# A nanobody and a SiaC family protein

The target is a SiaC family regulatory phosphoprotein domain-containing protein from the Bacteroidota/Chlorobiota group.

Target sequence, possibly a single domain: MEVIKIIGTDDTPSVTLDAQNEIFEISGRSLPEDVAAFYEPILDWLDRYAEEPNEKTVFNFKLVYFNTASSKLILDILLKLEEMHEDDKEILIRWHFPEDDEDMEEAGEEYADIVEVPFEQVSYSLD

Starting nanobody, numbered sequentially rather than by an antibody scheme: DVQLVESGGGLVQPGGSLRLSCAASESISSINAMAWYRQGPGEQRELVAVIASEDLIYYADSVKGRFTISRDNAKNMVYLLMSNLRPEDTAVYYCNRRKGDPWGQGTQVTVSS

Predicted complex (target, then binder):
């Protein structure tokens, strides 16, 4: 599997997808000008990954903000991961949120209600 | 528990269209996500589409661009508009909430020339 490593900006998240080293992370802020173009390579990578996924995948979201357009692509990612889980692969979604960010915590709870894959919410301190 | 009754299936030629309906026995406005599933002969039930809100909708790749899910909370209805149907879309179609149990009887869609 090729490695995806996208360096984030003020408006686009950092992304690391590295199956061999078991790193799956999307972090930062997501409000790209063309959300479909930003997420297309990530979704394409996941389609290829789903053909022979690792026995265990822990997929980390560590977003501090995302807009409505990004929320649709995040759901697409989550449901692709759910499909792998349905094919007897171990999948865990880990949703990180700042401990005082009620909006991000609530967003994680809403996705957890939608998806049928193990989903864990983890708070962290920003100081 | 909310009971869900699927309808609108039938026999249709390839390229045709059907609109499936799902009638809920109680209000669905508090249900975060509703979905359509399908099960072909000898296959496991698979997810077709999910709707959480008008802004949060998912389609399986096999149906993207051809199927449209919608919900009407005021009427307690969920719909699946299917267009450009193919023989591989032949299945029993089910409506349910995400993580929902039990399943209804479903509605048969048969795409055949």
């Amino acid at each position: 599997m090729e490695v995806i490593k996208i360096i984030g900006t003020d408006d686009t998240p950092s992304v690391t997808l590295d199956a061999q080293n078991e790193i799956f992370e999307i972090s930062g802020r997501s409000l790209p000008e063309d959300v479909a173009a930003f997420y297309e390579p990530i979704l394409d990578w996941l389609d290829r990954y789903a053909e022979e996924p690792n026995e265990k995948t822990v997929f980390n979201f560590k977003l501090v903000y995302f807009n409505t357009a990004s929320s649709k692509l995040i759901l697409d990612i989550l449901l692709k991961l759910e499909e792998m889980h349905e094919d007897d692969k171990e999948i865990l979604i880990r949703w990180h949120f700042p401990e005082d960010d009620e909006d991000m915590e609530e967003a994680g709870e809403e996705y957890a209600d939608i998806v049928e894959v193990p989903f864990e919410q983890v708070s962290y301190s920003l100081d | 528990d909310v009971q869900l009754v699927e309808s609108g299936g039938g026999l249709v030629q390839p390229g045709g269209s059907l609109r499936l309906s799902c009638a809920a026995s109680e209000s669905i406005s508090s249900i975060n996500a509703m979905a359509w599933y399908r099960q072909g002969p000898g296959e496991q039930r698979e997810l077709v589409a999910v709707i959480a809100s008008e802004d949060l909708i998912y389609y399986a790749d096999s149906v993207k661009g051809r199927f449209t899910i919608s919900r009407d909370n005021a009427k307690n209805m969920v719909y699946l508009l299917m267009s450009n149907l193919r023989p591989e879309d032949t299945a029993v179609y089910y409506c349910n909430r995400r993580k929902g149990d039990p399943w209804g009887q479903g509605t048969q869609v048969t795409v055949s020339s």

All structures and changes in binding described here come from computation, not experiment.

## The CDR2 side chains and Arg98

The first variant combines A33V and Y58N. The binder's Ala33, in CDR1, rests on target Ile114, and its Tyr58, in CDR2, lies against target Asp76 and Leu79. The pair ranks lower than the starting nanobody, which remains the working design. Val33 still meets Ile114, while Asn58 hydrogen-bonds to Asp76 and touches target Leu75 and Leu79. The new bond may not repay the loss of an aromatic ring.

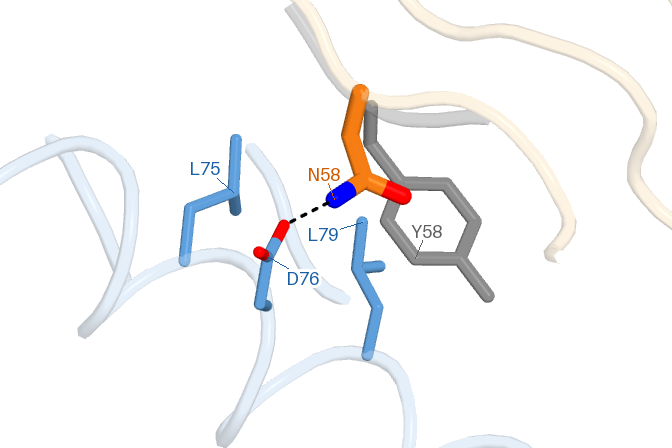
Y58N is shown with the old side chain gray, the new one orange, and target Leu75, Asp76 and Leu79 blue. In every panel, a dashed line is a polar contact in that particular model; the text goes by what most predictions agree on, which may be fewer bonds.

Next come V50I and R98K. Val50 in CDR2 grazes target Leu79 and Ile114. Arg98 in CDR3 forms salt bridges with target Glu82 and Glu116 and a hydrogen bond to the Ile114 backbone. The substitutions are predicted to diminish binding. Ile50 settles against Leu79 and Lys98 keeps both bridges, but the Ile114 bond disappears, as does a bridge from framework Asp61 to target Lys80. Lysine may supply arginine's charge without matching its hydrogen-bonding geometry.

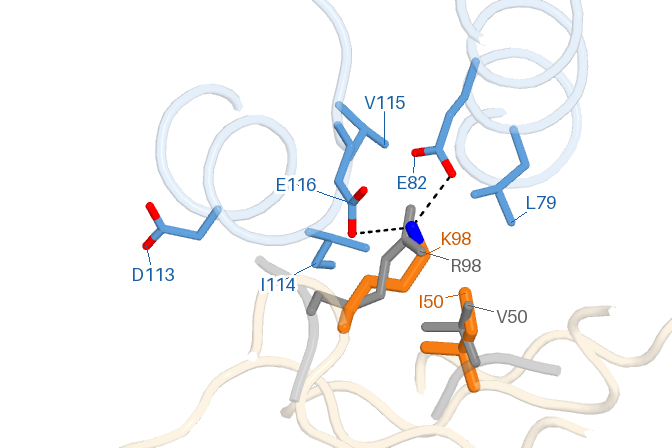
R98K and V50I appear with target Leu79, Glu82, Ile114 and Glu116.

A33S and R98L alter two binder residues that meet target Ile114. This variant ranks far lower, and no reliable pose emerges. Leucine cannot form arginine's salt bridges, a likely cost, although the serine may contribute.

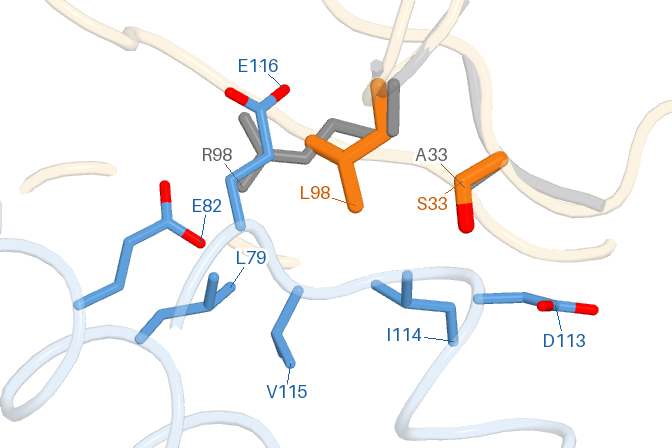
R98L and A33S are overlaid on the working design's pose near target Glu82, Ile114 and Glu116.

Within CDR2, D55S replaces an aspartate that brushes target Thr68 and Lys72, and Y58F removes the hydroxyl from the ring beside target Asp76 and Leu79. Predicted binding diminishes. Ser55 stays peripheral, while Phe58 keeps Leu79 but loses Asp76, suggesting that a polar group is useful on this ring.

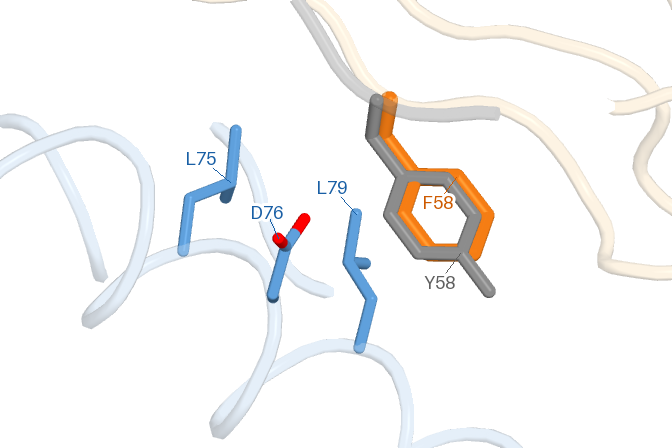
Y58F faces target Leu75, Asp76 and Leu79.

## Lys99 and the surrounding loops

A33Y enlarges the alanine over target Ile114, and K99H replaces a CDR3 lysine that hydrogen-bonds to the target's Ala112 backbone and lies along Glu116. Together they rank far lower. The model cannot place this binder with confidence, perhaps because tyrosine is too large for the space at position 33.

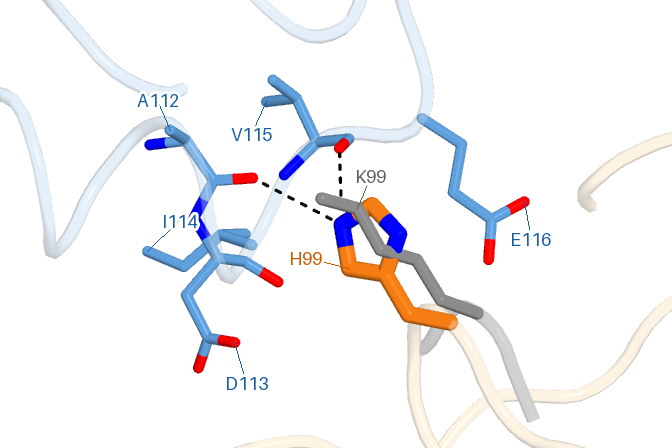
K99H is drawn beside target Ala112 through Glu116.

V50D, D55S, L56M and Y58N all fall in CDR2. Val50 and Asp55 make only glancing contacts, whereas Leu56 rests on target Leu75 and Tyr58 on target Asp76 and Leu79. The set is predicted to diminish binding greatly and yields no dependable pose. A carboxylate at binder position 50, near the target's nonpolar Leu79 and Ile114, is one plausible cause.

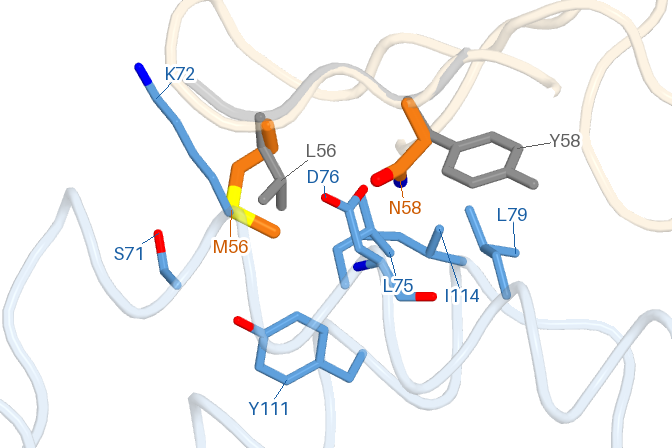
L56M and Y58N are superimposed on the working design's pose by target Leu75, Asp76 and Leu79.

L56W and R98K change the binder's leucine on target Leu75 and its arginine between target Glu82 and Glu116. The result ranks far lower, with its placement uncertain. Since an earlier Lys98 variant keeps its pose, crowding by the tryptophan is a reasonable suspicion.

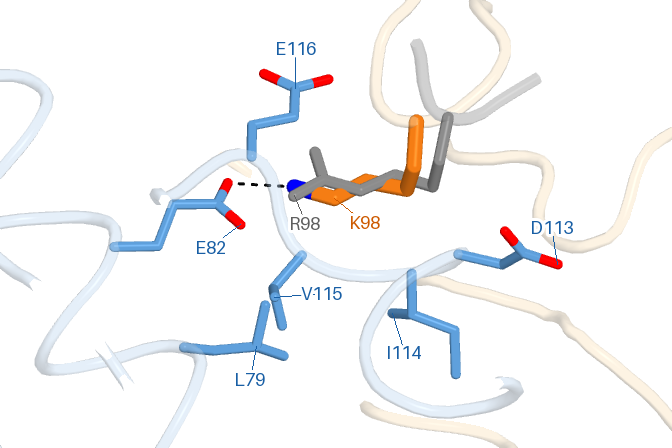
R98K is shown among target Glu82, Ile114 and Glu116.

Another variant carries D55H, L56I, I57M and K99R. In the working design, Asp55 skims target Thr68 and Lys72, Leu56 and more faintly Ile57 touch target Leu75, and Lys99 bonds to target Ala112 and Glu116. Predicted binding diminishes sharply. Without a trustworthy pose, the loss cannot be traced to any one substitution.

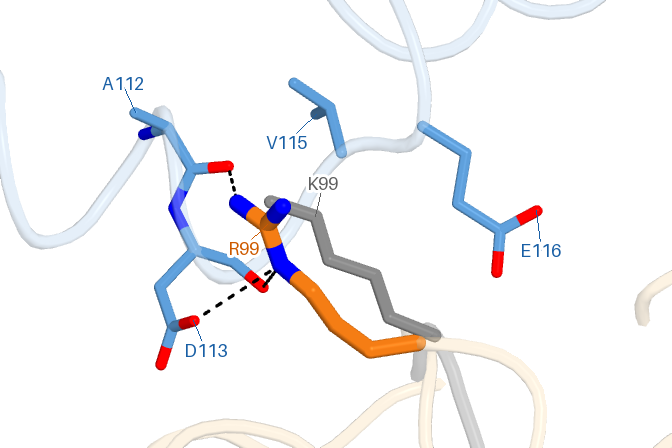
K99R appears with target Ala112, Asp113, Val115 and Glu116.

A33Q lengthens the binder side chain on target Ile114, while R98S shortens the one bridging target Glu82 and Glu116. This pair ranks far lower and has no well-defined complex. Serine presumably leaves the glutamates without a countercharge, and glutamine may fit poorly.

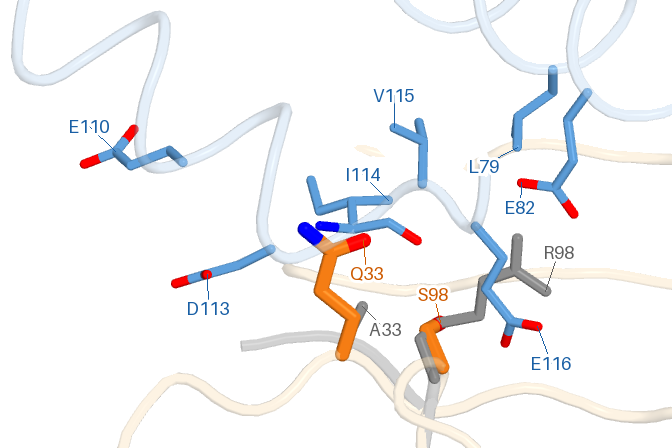
R98S and A33Q are laid onto the working design's pose near target Glu82, Ile114 and Glu116.

D55G and I57V trim two lightly engaged CDR2 residues, while R98K and K99R swap the basic CDR3 residues that meet target Glu116. The combination ranks far lower, again without a reliable pose. CDR3 keeps its charge, so side-chain shape or a more flexible CDR2 may be responsible.

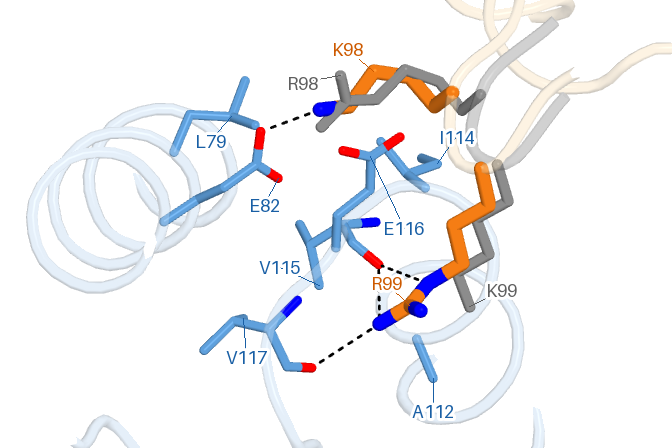
R98K and K99R are drawn with target Glu82, Ala112, Ile114 and Glu116.

D55I, L56Y, Y58R and R98Y rework the CDR2 residues facing target Thr68, Leu75 and Leu79, along with the arginine paired with target Glu82 and Glu116. They are predicted to diminish binding severely. The pose is unresolved, but tyrosine cannot replace the salt bridges, and Arg58 may be ill suited to a leucine surface.

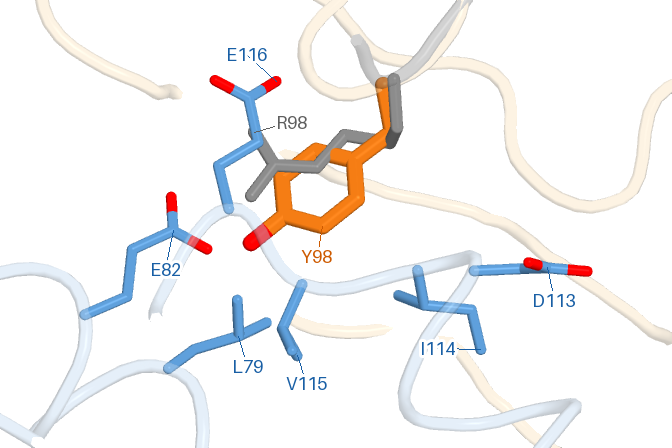
R98Y is overlaid on the working design's pose beside target Glu82, Ile114 and Glu116.

A33T, I57M, Y58W and R98K affect, respectively, contacts with target Ile114, Leu75 (faint), Asp76 and Leu79, and Glu82 and Glu116. The variant ranks lower, so the starting sequence is still the working design. Binder Thr33 gains a hydrogen bond to target Asp113 and Trp58 one to Asp76. Lys98 keeps the bridges and the Ile114 backbone bond, while Met57 makes no lasting contact. These contacts do not explain the decline.

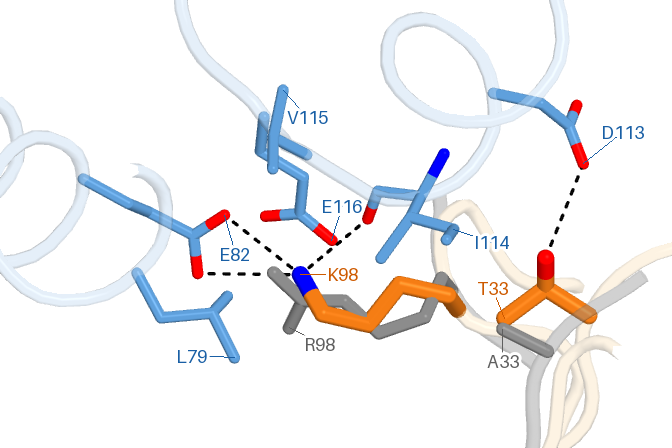
R98K and A33T appear with target Glu82, Asp113, Ile114 and Glu116.

## Around the target's Glu110, Asp113 and Ile114

N32R in CDR1 is paired with V50I. The binder's Asn32 only skims target Glu110, Asp113 and Ile114, and its Val50 scarcely reaches target Leu79 and Ile114. This variant ranks higher and becomes the working design. Arg32 forms salt bridges with Glu110 and Asp113, and Ile50 fits against both Leu79 and Ile114. Elsewhere, binder Tyr58 loses target Asp76, and binder Asp61 its bridge to target Lys80. Each longer side chain seems to close a gap with matching chemistry, cation against acid and hydrocarbon against hydrocarbon, though their shares cannot be separated.

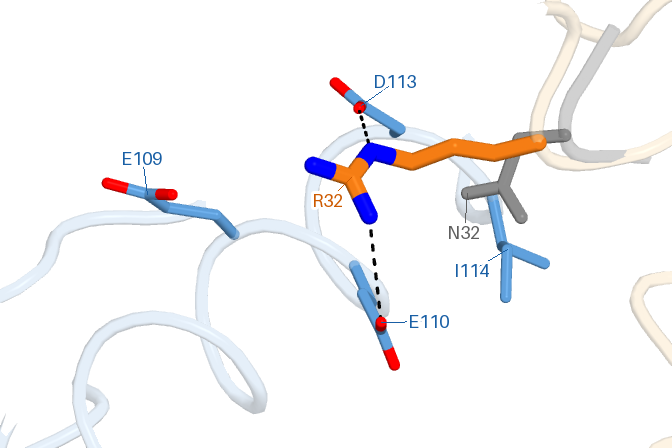
N32R faces target Glu109, Glu110, Asp113 and Ile114.

Y58W and K99H follow. The binder's Tyr58 now rests only on target Leu79, and its Lys99 still bonds to target Ala112 and Glu116. The pair is predicted to boost binding and is carried forward. Trp58 covers Leu79 and hydrogen-bonds to target Asp76. His99 keeps the lysine's bonds and adds others to the backbone of target Asp113 and Val115. Both rings offer flat surface together with a hydrogen-bond donor, which probably suits these partly polar sites. Each substitution also occurs in a lower-ranking variant above, so a combination's result need not apply to its members.

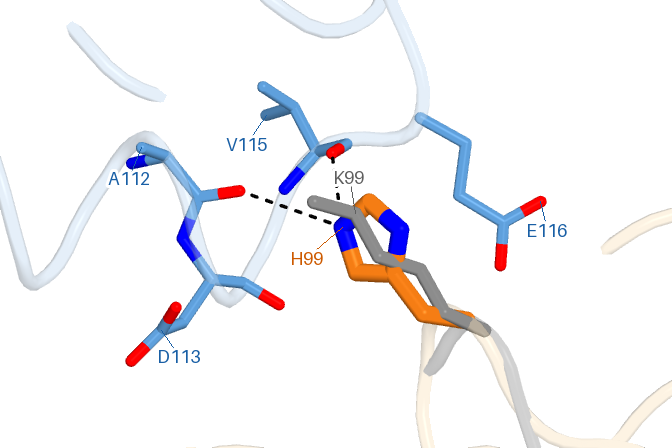
K99H is shown with target Ala112, Asp113, Val115 and Glu116.

S29A, S30G and A33G in CDR1 come with D101G in CDR3. Of the old residues, only Ala33 steadily touches the target, at Ile114. The variant ranks higher, and all four substitutions join the working design. Gly33 merely grazes Ile114, and the other three still make no steady contact. Binder Leu56 trades target Lys72 for Ser71, and His99 loses its bond to the target's Asp113 backbone. The contacts do not account for the gain; the glycines may let the loops adopt a more comfortable shape.

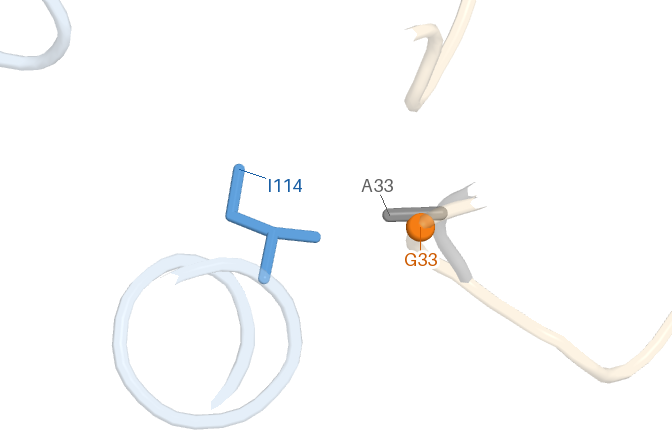
A33G is drawn next to target Ile114.

## The CDR3 pair and the target's leucine patch

R98F and H99F put phenyl rings in place of the binder's arginine, which bridges target Glu82 and Glu116, and its histidine, which bonds to the backbone of target Ala112 and Val115. The variant ranks far lower and cannot be placed reliably. The likely reason is that phenylalanine's side chain offers neither charge nor hydrogen bonds.

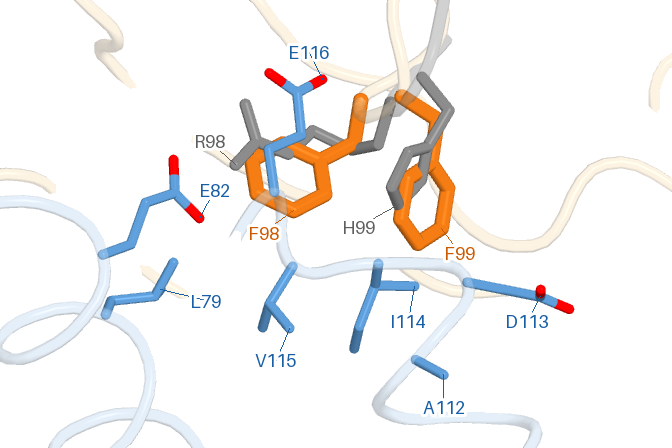
R98F and H99F are superimposed on the working design's pose near target Glu82 and Ala112 through Glu116.

R32L and R98T remove two binder arginines, the first now bridging target Asp113 and the second Glu82 and Glu116. They are predicted to diminish binding greatly. Leu32 still touches target Glu110 and Asp113, and Thr98 still bonds to the target's Ile114 backbone, but the salt bridges are gone. Binder His99 also loses its bonds to target Ala112 and Val115. Contact without positive charge appears insufficient on this acidic surface.

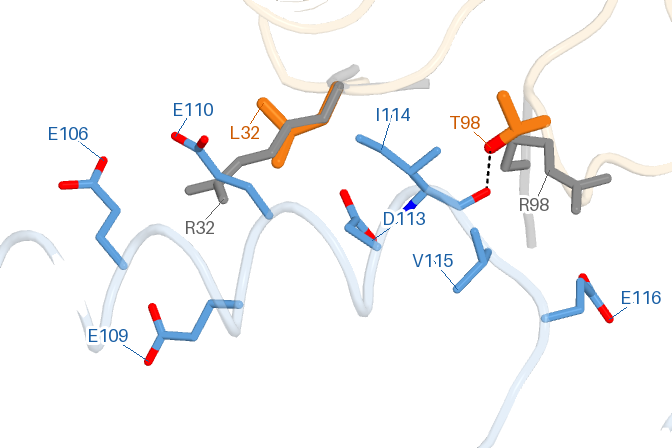
R98T and R32L appear with target Glu110, Asp113, Ile114 and Glu116.

In CDR2, I57T changes a residue that just reaches target Leu75, and W58L replaces the indole spread over target Leu75, Asp76 and Leu79. This pair ranks far lower. Leu58 touches the same residues, Thr57 has no stable contact, and binder Asp55 slips off target Thr68. These modest shifts hardly explain so large a drop, though leucine's smaller surface may matter.

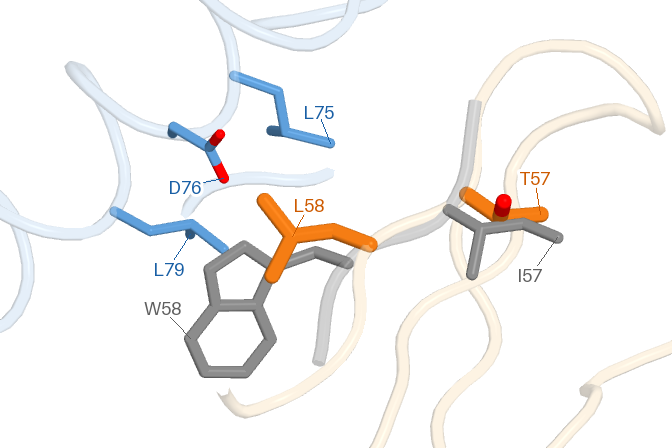
W58L and I57T face target Leu75, Asp76 and Leu79.

I50V and H99K restore two starting residues, replacing the isoleucine on target Leu79 and the histidine bonded to the backbone of target Ala112 and Val115. The reversion ranks lower. Val50 loses steady contact, and Lys99 keeps the Ala112 bond but not the one to Val115. Either loss could underlie the result.

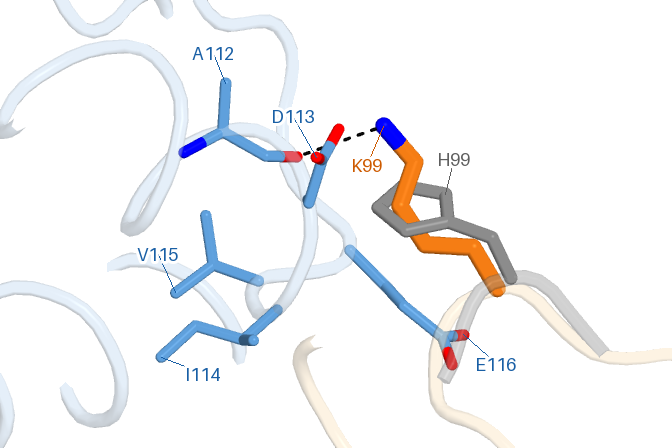
H99K is shown beside target Ala112 through Glu116.

## The interface as a whole

The best design carries S29A, S30G, N32R, A33G, V50I, Y58W, K99H and D101G. It ranks far higher than the start, and its interface is modelled with confidence.

Its sequence is: DVQLVESGGGLVQPGGSLRLSCAASESIAGIRGMAWYRQGPGEQRELVAIIASEDLIWYADSVKGRFTISRDNAKNMVYLLMSNLRPEDTAVYYCNRRHGGPWGQGTQVTVSS

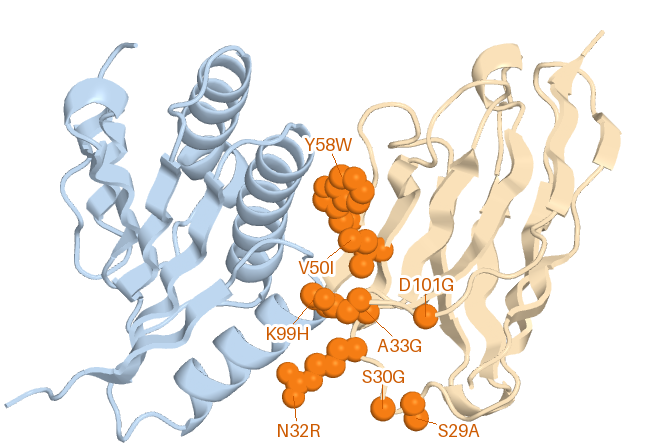
The whole complex shows the target in pale blue and the binder in pale orange, with side chains that differ from the start as orange spheres.

The predictions favor a binder that covers the target's nonpolar Leu75, Leu79 and Ile114 and meets the neighboring acids with positive charge. Binder Arg98 pairs with target Glu82 and Glu116, and Arg32 lies along target Glu109 and Glu110 while bridging Asp113. In CDR2, aliphatic Ile50, Ala52 and Leu56 and the broad ring of Trp58 cover the nonpolar patch. Binder position 99 appears to suit a polar side chain, such as histidine, that can bond to the target's backbone, and position 33 a very small residue.

The predictions disfavor replacing binder Arg98, since every variant that does so ranks lower, even with lysine. Other apparent risks in the binder are bulk at 33 or 56, an acid at 50 and loss of the aromatic ring at 58. Because all substitutions come in groups, these preferences are inferences from combinations.